Side-chain replacements in a nanobody against a PadR domain protein

The target was the transcription regulator PadR N-terminal domain-containing protein.

Target sequence: MTEAGPLHDLTAFQRDLLVVTAKNDGAKGLRLKAELEDLYGEEVNHGRLYPNLDTLVQKGLISKSERDKRTNEYRVTARGRRELSHHIRWLIAADDEVEA

Starting nanobody, numbered sequentially rather than by an antibody scheme: QVKLEESGGGLVQAGRSLRLSCAASEHISSNYVLGWFRQAPGKERESVAVIIGNGGFTSYADSVKGRFTISRDNAKKTLYLQMNSLKPEDTAVYYCAALNLFRRLRPSWGQGTQVTVSS

In silico complex, binder last:
């Protein structure tokens, strides 16, 4: 089973960002930044983070909403949840060693 | 390397409930997806439910939505599958799995637990 979805067009960073957003639904950009920095063990600057969040928004995988005048919250959309779930199932299923 | 062990399977009448447990040998970080998969004789293994992180993201196969609930208890290092309103077509060997979403690792699988639903 090798069905490719819209996540195959994402860079590795964008896929990681989508997962981190799914783990932290409704989080602010700074929290997502901190989560990625912890994951990577190195700095993730604003100039890398926010354009990639915008790409995920433009692809309809996450949504951005205003928490206050200077802060946005990010959530995975219904489409993003479906595509992420499909990708995860595919990753786990690709390991055929457990099949009877 | 995480070791997983399923329990709670058995023979149960249709319409009844069963709770499966999957014990992990060590704490599983929020960077893992955990999931339940099942395989009936002669069929491909299918995903039943997945959970990411500490429970902020869950997803279910259409065939079990509204009947099954995946959850985790980090203090007990245990993943659960609550299966309500069981049907004969739910009969399968159920496997738990863990995959680190950010590392190049193979999934860890349990040995499986048999669930048989009689009509």
């Amino acid at each position: 089973m090798t069905e490719a979805g819209p996540l195959h067009d994402l860079t590795a960073f964008q896929r990681d960002l989508l997962v981190v957003t799914a783990k932290n639904d409704g989080a602010k950009g700074l929290r997502l930044k901190a989560e990625l920095e912890d994951l990577y063990g190195e700095e993730v600057n604003h100039g890398r983070l926010y354009p990639n969040l915008d790409t995920l928004v433009q692809k309809g995988l996450i949504s951005k909403s205003e928490r206050d005048k200077r802060t946005n919250e990010y959530r995975v959309t219904a489409r993003g949840r479906r595509e992420l779930s499909h990708h995860i199932r595919w990753l786990i299923a690709a390991d055929d060693e457990v099949e009877a | 390397q995480v070791k997983l062990e399923e329990s709670g399977g058995g023979l149960v009448q249709a319409g009844r409930s069963l709770r499966l447990s999957c014990a992990a040998s060590e704490h599983i970080s929020s960077n893992y997806v955990l999931g339940w998969f099942r395989q009936a004789p002669g069929k491909e293994r299918e995903s039943v439910a997945v959970i990411i992180g500490n429970g902020g993201f869950t997803s279910y196969a259409d065939s079990v939505k509204g009947r099954f609930t995946i959850s985790r208890d980090n203090a007990k290092k245990t993943l659960y599958l609550q299966m309500n309103s069981l049907k004969p077509e739910d009969t399968a060997v159920y496997y738990c799995a863990a995959l680190n979403l950010f590392r190049r690792l193979r999934p860890s699988w349990g040995q499986g637990t048999q669930v048989t639903v009689s009509s």

All structures and binding effects described here were computed, not observed experimentally.

(1) The S30G/F57V candidate was built from the starting design, the initial reference, and was predicted to be much the weaker binder. In CDR1, glycine gave up the hydrogen bonds from S30 to target K23. In CDR2, valine still met target A22 and R81 but fell short of L84, which the phenyl ring had reached. Nearby hydrogen bonds to target R81 and S85 also disappeared. Either replacement could have caused the decline, and neither was kept.

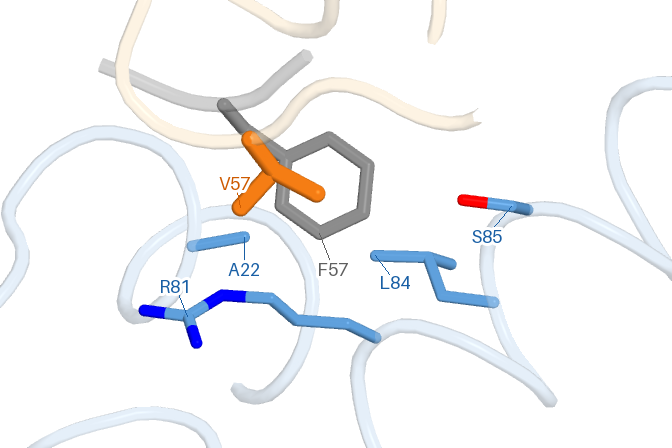
F57V beside target A22, R81, L84 and S85, with the old side chain in gray, the new one in orange and target residues in blue. The close-ups each come from a single predicted structure, whose polar contacts are dashed; the discussion ignores those that don't recur across predictions.

(2) F57W with F102W was predicted to leave the nanobody less able to bind than the reference. W57 lost target A22, while W102 in CDR3 exchanged target D16 for K23 and retained V19, V20 and L39. The pose shifted, and binder I52 came away from target K23 and I88. The larger rings may not have fitted the original arrangement, despite remaining aromatic.

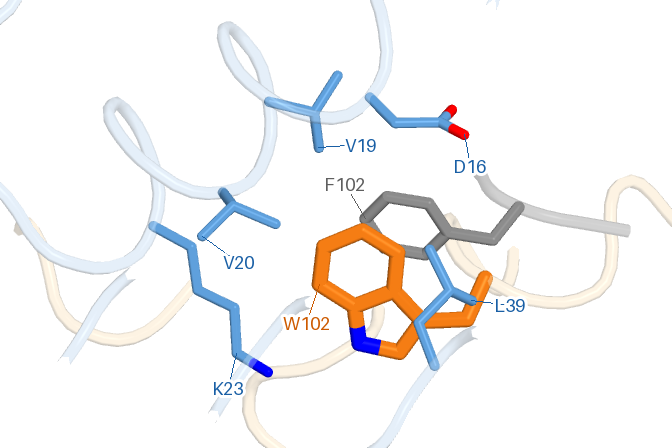
F102W with target D16, V19, V20, K23 and L39.

(3) The T58W/F102N candidate bound far worse than the reference, according to the prediction. It could not be placed reliably on the target, so its contacts were unknown. In the reference, the T58 backbone hydrogen-bonded to target R81, and F102 covered target D16, V19, V20 and L39. A small polar amide would plausibly suit that largely nonpolar patch poorly, although the bulky W58 may also have contributed.

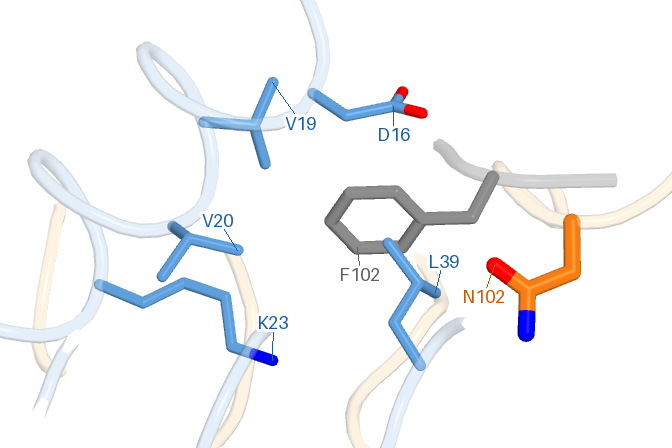
F102N with target D16, V19, V20, K23 and L39.

(4) When I52Y and F102I were applied to the reference, computed binding went down sharply. Y52 in CDR2 lay against target V19 instead of K23 and I88. I102 retained only target L39 from the patch that phenylalanine had covered. This suggested that hydrophobicity without a broad ring was insufficient at position 102, though the effect could not be separated from that of the tyrosine.

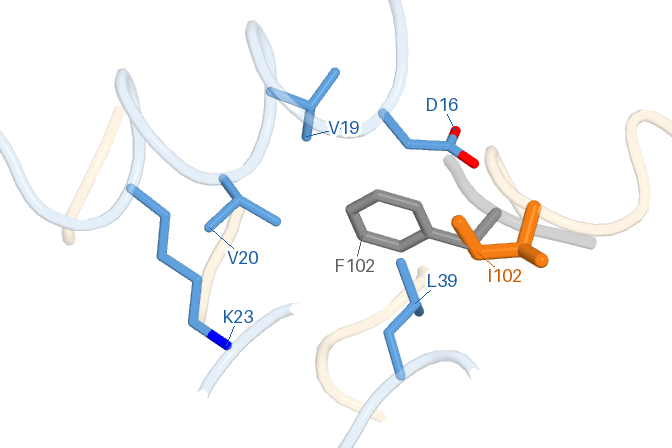
F102I with target D16, V19, V20, K23 and L39.

(5) With G56M and F57Q, predicted engagement with the target faded relative to the reference. M56 reached target D25, whereas glycine had only grazed A22 and R81. Q57 kept target A22 and R81 but lost L84, and the binder's T58 backbone no longer bonded to R81. The added methionine contact apparently did not make up for these losses.

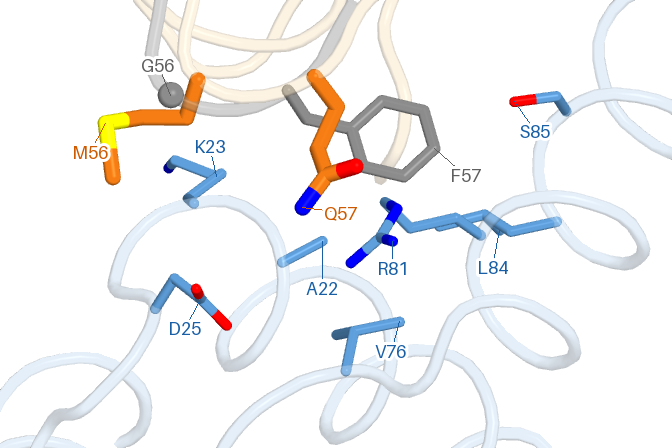
G56M and F57Q near target A22, D25, R81 and L84.

(6) The main prediction for V50R with L99M was a greatly weakened interaction compared with the reference. No dependable binding arrangement emerged. Previously, V50 in CDR2 had brushed target I88, and L99 in CDR3 had rested against target L91 and I92. A long, charged arginine could be hard to accommodate beside this nonpolar surface and the like-charged target R89, but no contacts were available to support that explanation.

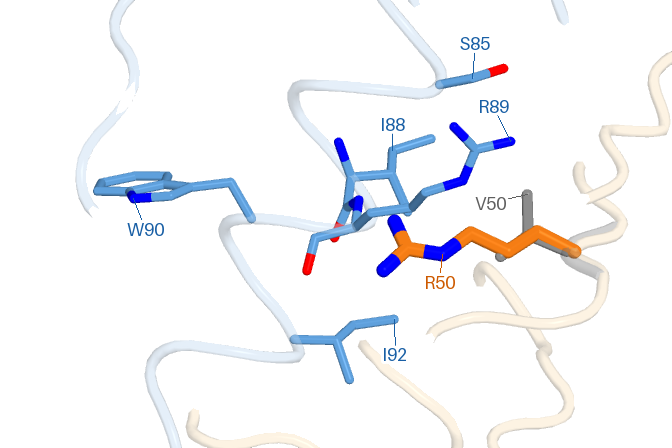
V50R laid onto the earlier design's pose, near target S85, I88, R89, W90 and I92.

(7) The I52L/L101M candidate was built from the reference, still the starting design, and was predicted to be the stronger binder. L52 kept target K23 and traded I88 for V19. In CDR3, M101 preserved the leucine's contact with target V19 and extended to I88, against which binder V50 now also settled. Differently branched and more flexible side chains seemed to fill the space between target V19 and I88 better. Both replacements were carried into the new reference, with their separate contributions unresolved.

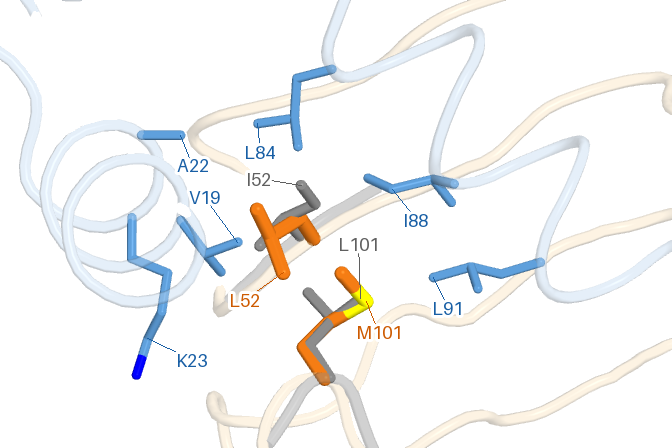
I52L and L101M among target V19, A22, K23, L84, I88 and L91.

(8) N54G with L99V was expected to leave the nanobody far less able to bind than the new reference. Position 54 had no persistent target contact before or after. The shorter V99 retained target I92 but lost L91. Binder L52 gained target A22, while the T58 backbone bond to target R81 disappeared. Glycine may also have loosened CDR2, which the contacts alone could not establish.

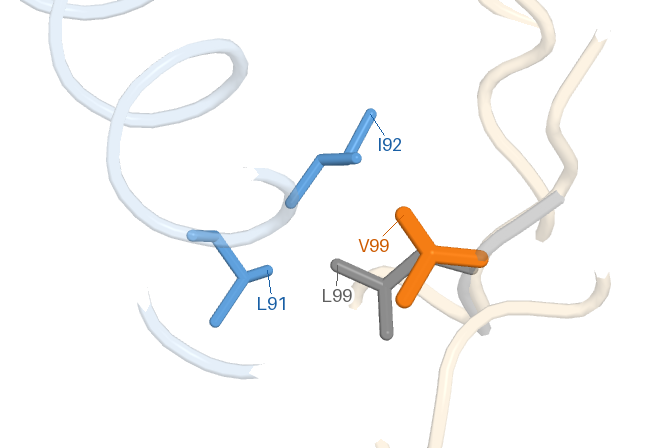
L99V with target L91 and I92.

(9) The G56A/L99V candidate was modelled as binding worse than the reference. A56 met target K23, where glycine had only skimmed R81, and V99 again held target I92 without L91. Elsewhere, binder F57 gained target I88 and binder F102 lost target K23. The recurring loss of L91 suggested a cost to shortening position 99 in this setting, although valine was not tested alone.

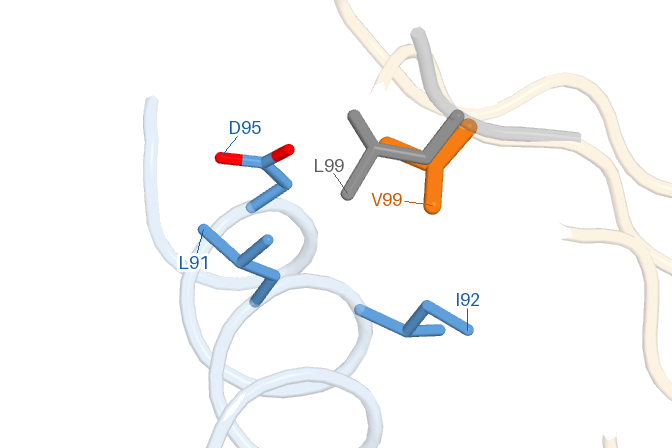
L99V with target L91, I92 and D95.

(10) When S30W and P107M were applied, predicted binding dropped far below that of the reference. W30 leaned on target K23 in place of the serine's hydrogen bond. M107 in CDR3 touched target I92 and D95 as proline had, but binder L99 lost target L91 and I92, and binder R106 lost its salt bridge to D95. Proline's rigidity may have been positioning the rest of the loop.

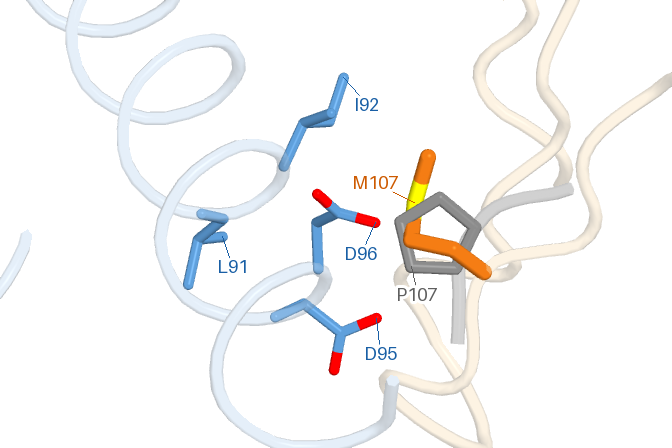
P107M with target L91, I92, D95 and D96.

(11) With F57Q and P107H, modelled engagement faded severely against the reference, and the complex was too uncertain to assign contacts. The replacements removed a phenyl ring that had spanned target A22, R81, L84 and S85, and a proline that had adjoined target I92 and D95. More polar side chains at these separate sites may have undermined both together.

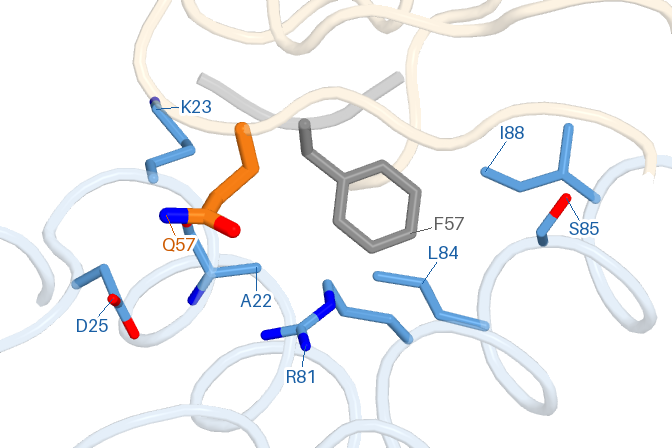
F57Q near target A22, R81, L84, S85 and I88.

(12) The expected effect of L52I with F102P was a much weaker interaction than that of the reference. Restoring isoleucine returned position 52 from target V19 to I88, and binder M101 lost its own contact with I88. P102 made no lasting target contact, vacating the patch around V19, V20 and L39, although binder N31 now reached L39. Both the lost ring and the partial reversal of candidate 7 probably mattered.

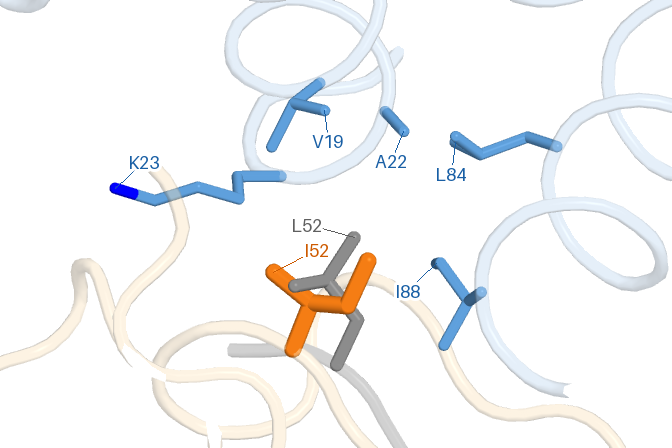
L52I with target V19, A22, K23, L84 and I88.

(13) The L52F/L99I candidate was built from the reference and was computed to be by far the weaker binder. F52 kept target V19 and K23 and added A22, which binder F57 lost. I99 contacted target L91 and I92 just as leucine had. Competition between the CDR2 rings was possible, but these modest changes did not explain the size of the decline.

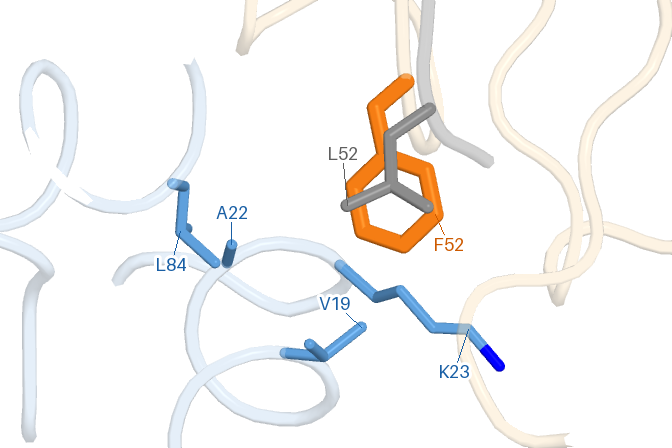
L52F with target V19, A22, K23 and L84.

(14) S59G with F102Y was predicted to leave the nanobody much less able to bind than the reference. Glycine removed the CDR2 hydroxyl that had hydrogen-bonded to target S85 and R89. Y102 retained target D16, V19 and L39 but lost V20 and K23. Binder L52 and M101 both left target V19, and the R106 salt bridge to target D95 broke. The tyrosine hydroxyl may have disturbed the nonpolar cluster, compounding the loss of the serine.

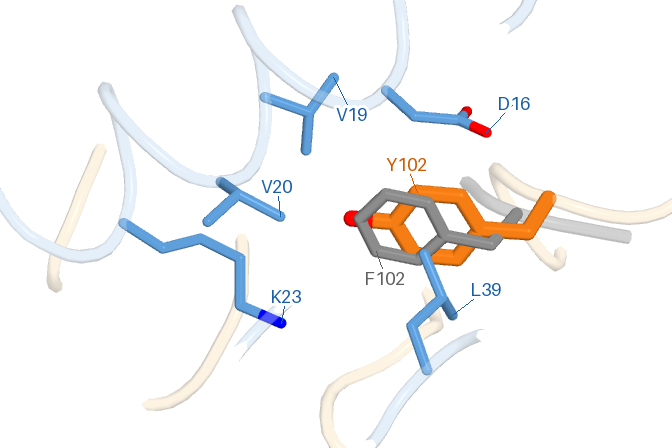
F102Y with target D16, V19, V20, K23 and L39.

(15) The N31Q/V33E candidate bound far worse than the reference in the prediction. In CDR1, Q31 bonded to target K23 through a backbone interaction, and E33 formed a salt bridge with that lysine in place of valine's contact with target I88. Binder S30 lost its hydrogen bond to K23, and binder L52 and T58 lost their interactions with target V19 and R81, respectively. The new charge pair apparently did not repay the disruption around it.

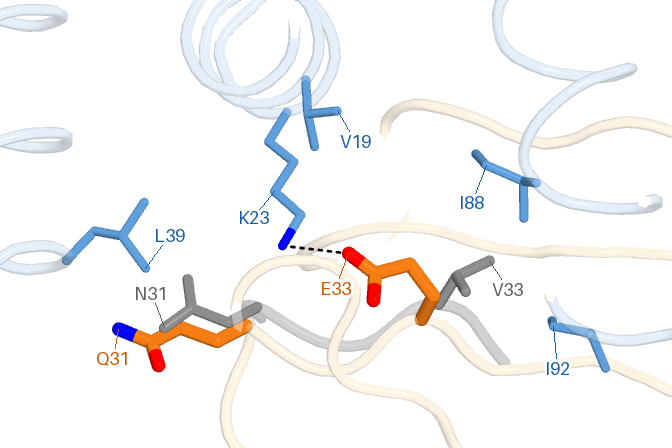
N31Q and V33E with target V19, K23, L39, I88 and I92.

(16) When V33A and L99V were applied to the reference, predicted binding went up. A33 still touched target I88, and V99 reached both L91 and I92, unlike in candidates 8 and 9. The only contact lost was between binder F102 and target K23. The smaller alanine may have let valine settle closer to the target helix, although the contacts showed no obvious gain and neither replacement was tested alone. Both were carried into the new reference.

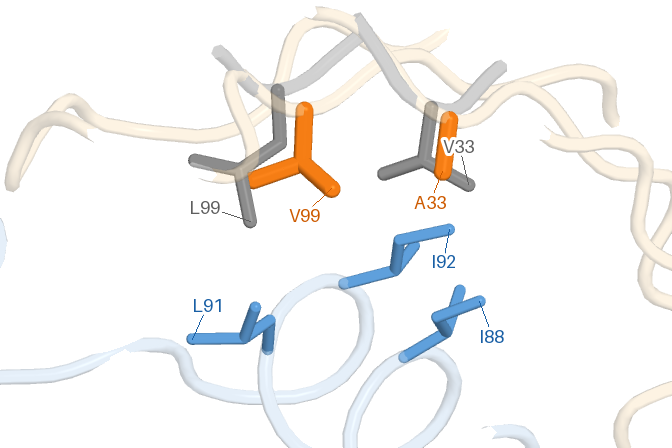
V33A and L99V with target I88, L91 and I92.

(17) With S30D and N100H, predicted engagement remained about level with the reference. D30 preserved the backbone hydrogen bond to target K23 and replaced the serine's other hydrogen bond with a salt bridge and close packing. Position 100 in CDR3 had no consistent target contact with either side chain. The cost of stripping water from the charges may have offset their attraction. The replacements were not adopted.

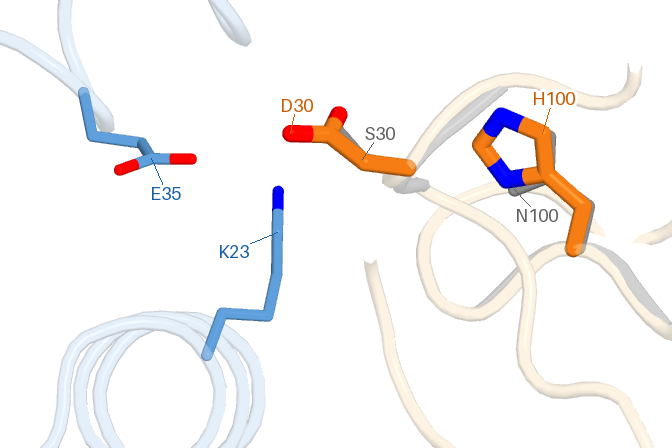
S30D and N100H with target K23 and E35.

Candidate 16 was the best design overall. It carried V33A, I52L, L99V and L101M, had a confidently modelled interface, and was predicted to bind far better than the starting nanobody.

Final sequence: QVKLEESGGGLVQAGRSLRLSCAASEHISSNYALGWFRQAPGKERESVAVILGNGGFTSYADSVKGRFTISRDNAKKTLYLQMNSLKPEDTAVYYCAAVNMFRRLRPSWGQGTQVTVSS

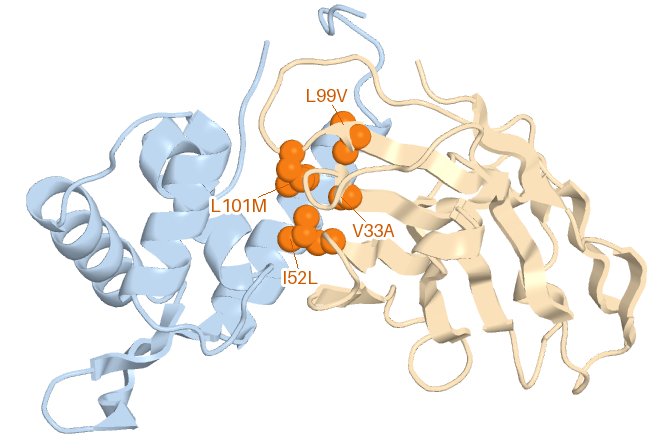
The whole final complex, with the target in pale blue, the binder in pale orange and side chains that differ from the start as orange spheres.

The predictions favored closely fitted nonpolar side chains over the target's helical surface at V19, I88, L91 and I92. On the binder, this meant leucine at 52 paired with methionine at 101, and alanine at 33 paired with valine at 99, supported by F37, V50, P107 and W109. Phenylalanine was favored at 57, against target A22, R81 and L84, and at 102, against target D16, V19, V20 and L39. Around this core, the preferred design kept hydrogen bonds from small polar residues, S30 and N31 to target K23 and S59 to target S85, and from the T58 backbone to target R81. Aspartate appeared to be tolerated at 30.

The predictions disfavored every candidate that replaced binder F57, F102 or P107, as well as those with aromatic rings at 52, charges at 33 or 50, glycine at 30 or 59, or tryptophan at 30. Changes at 99 fared well only alongside A33. Because replacements were always made in pairs, these preferences applied most securely to the combinations tested.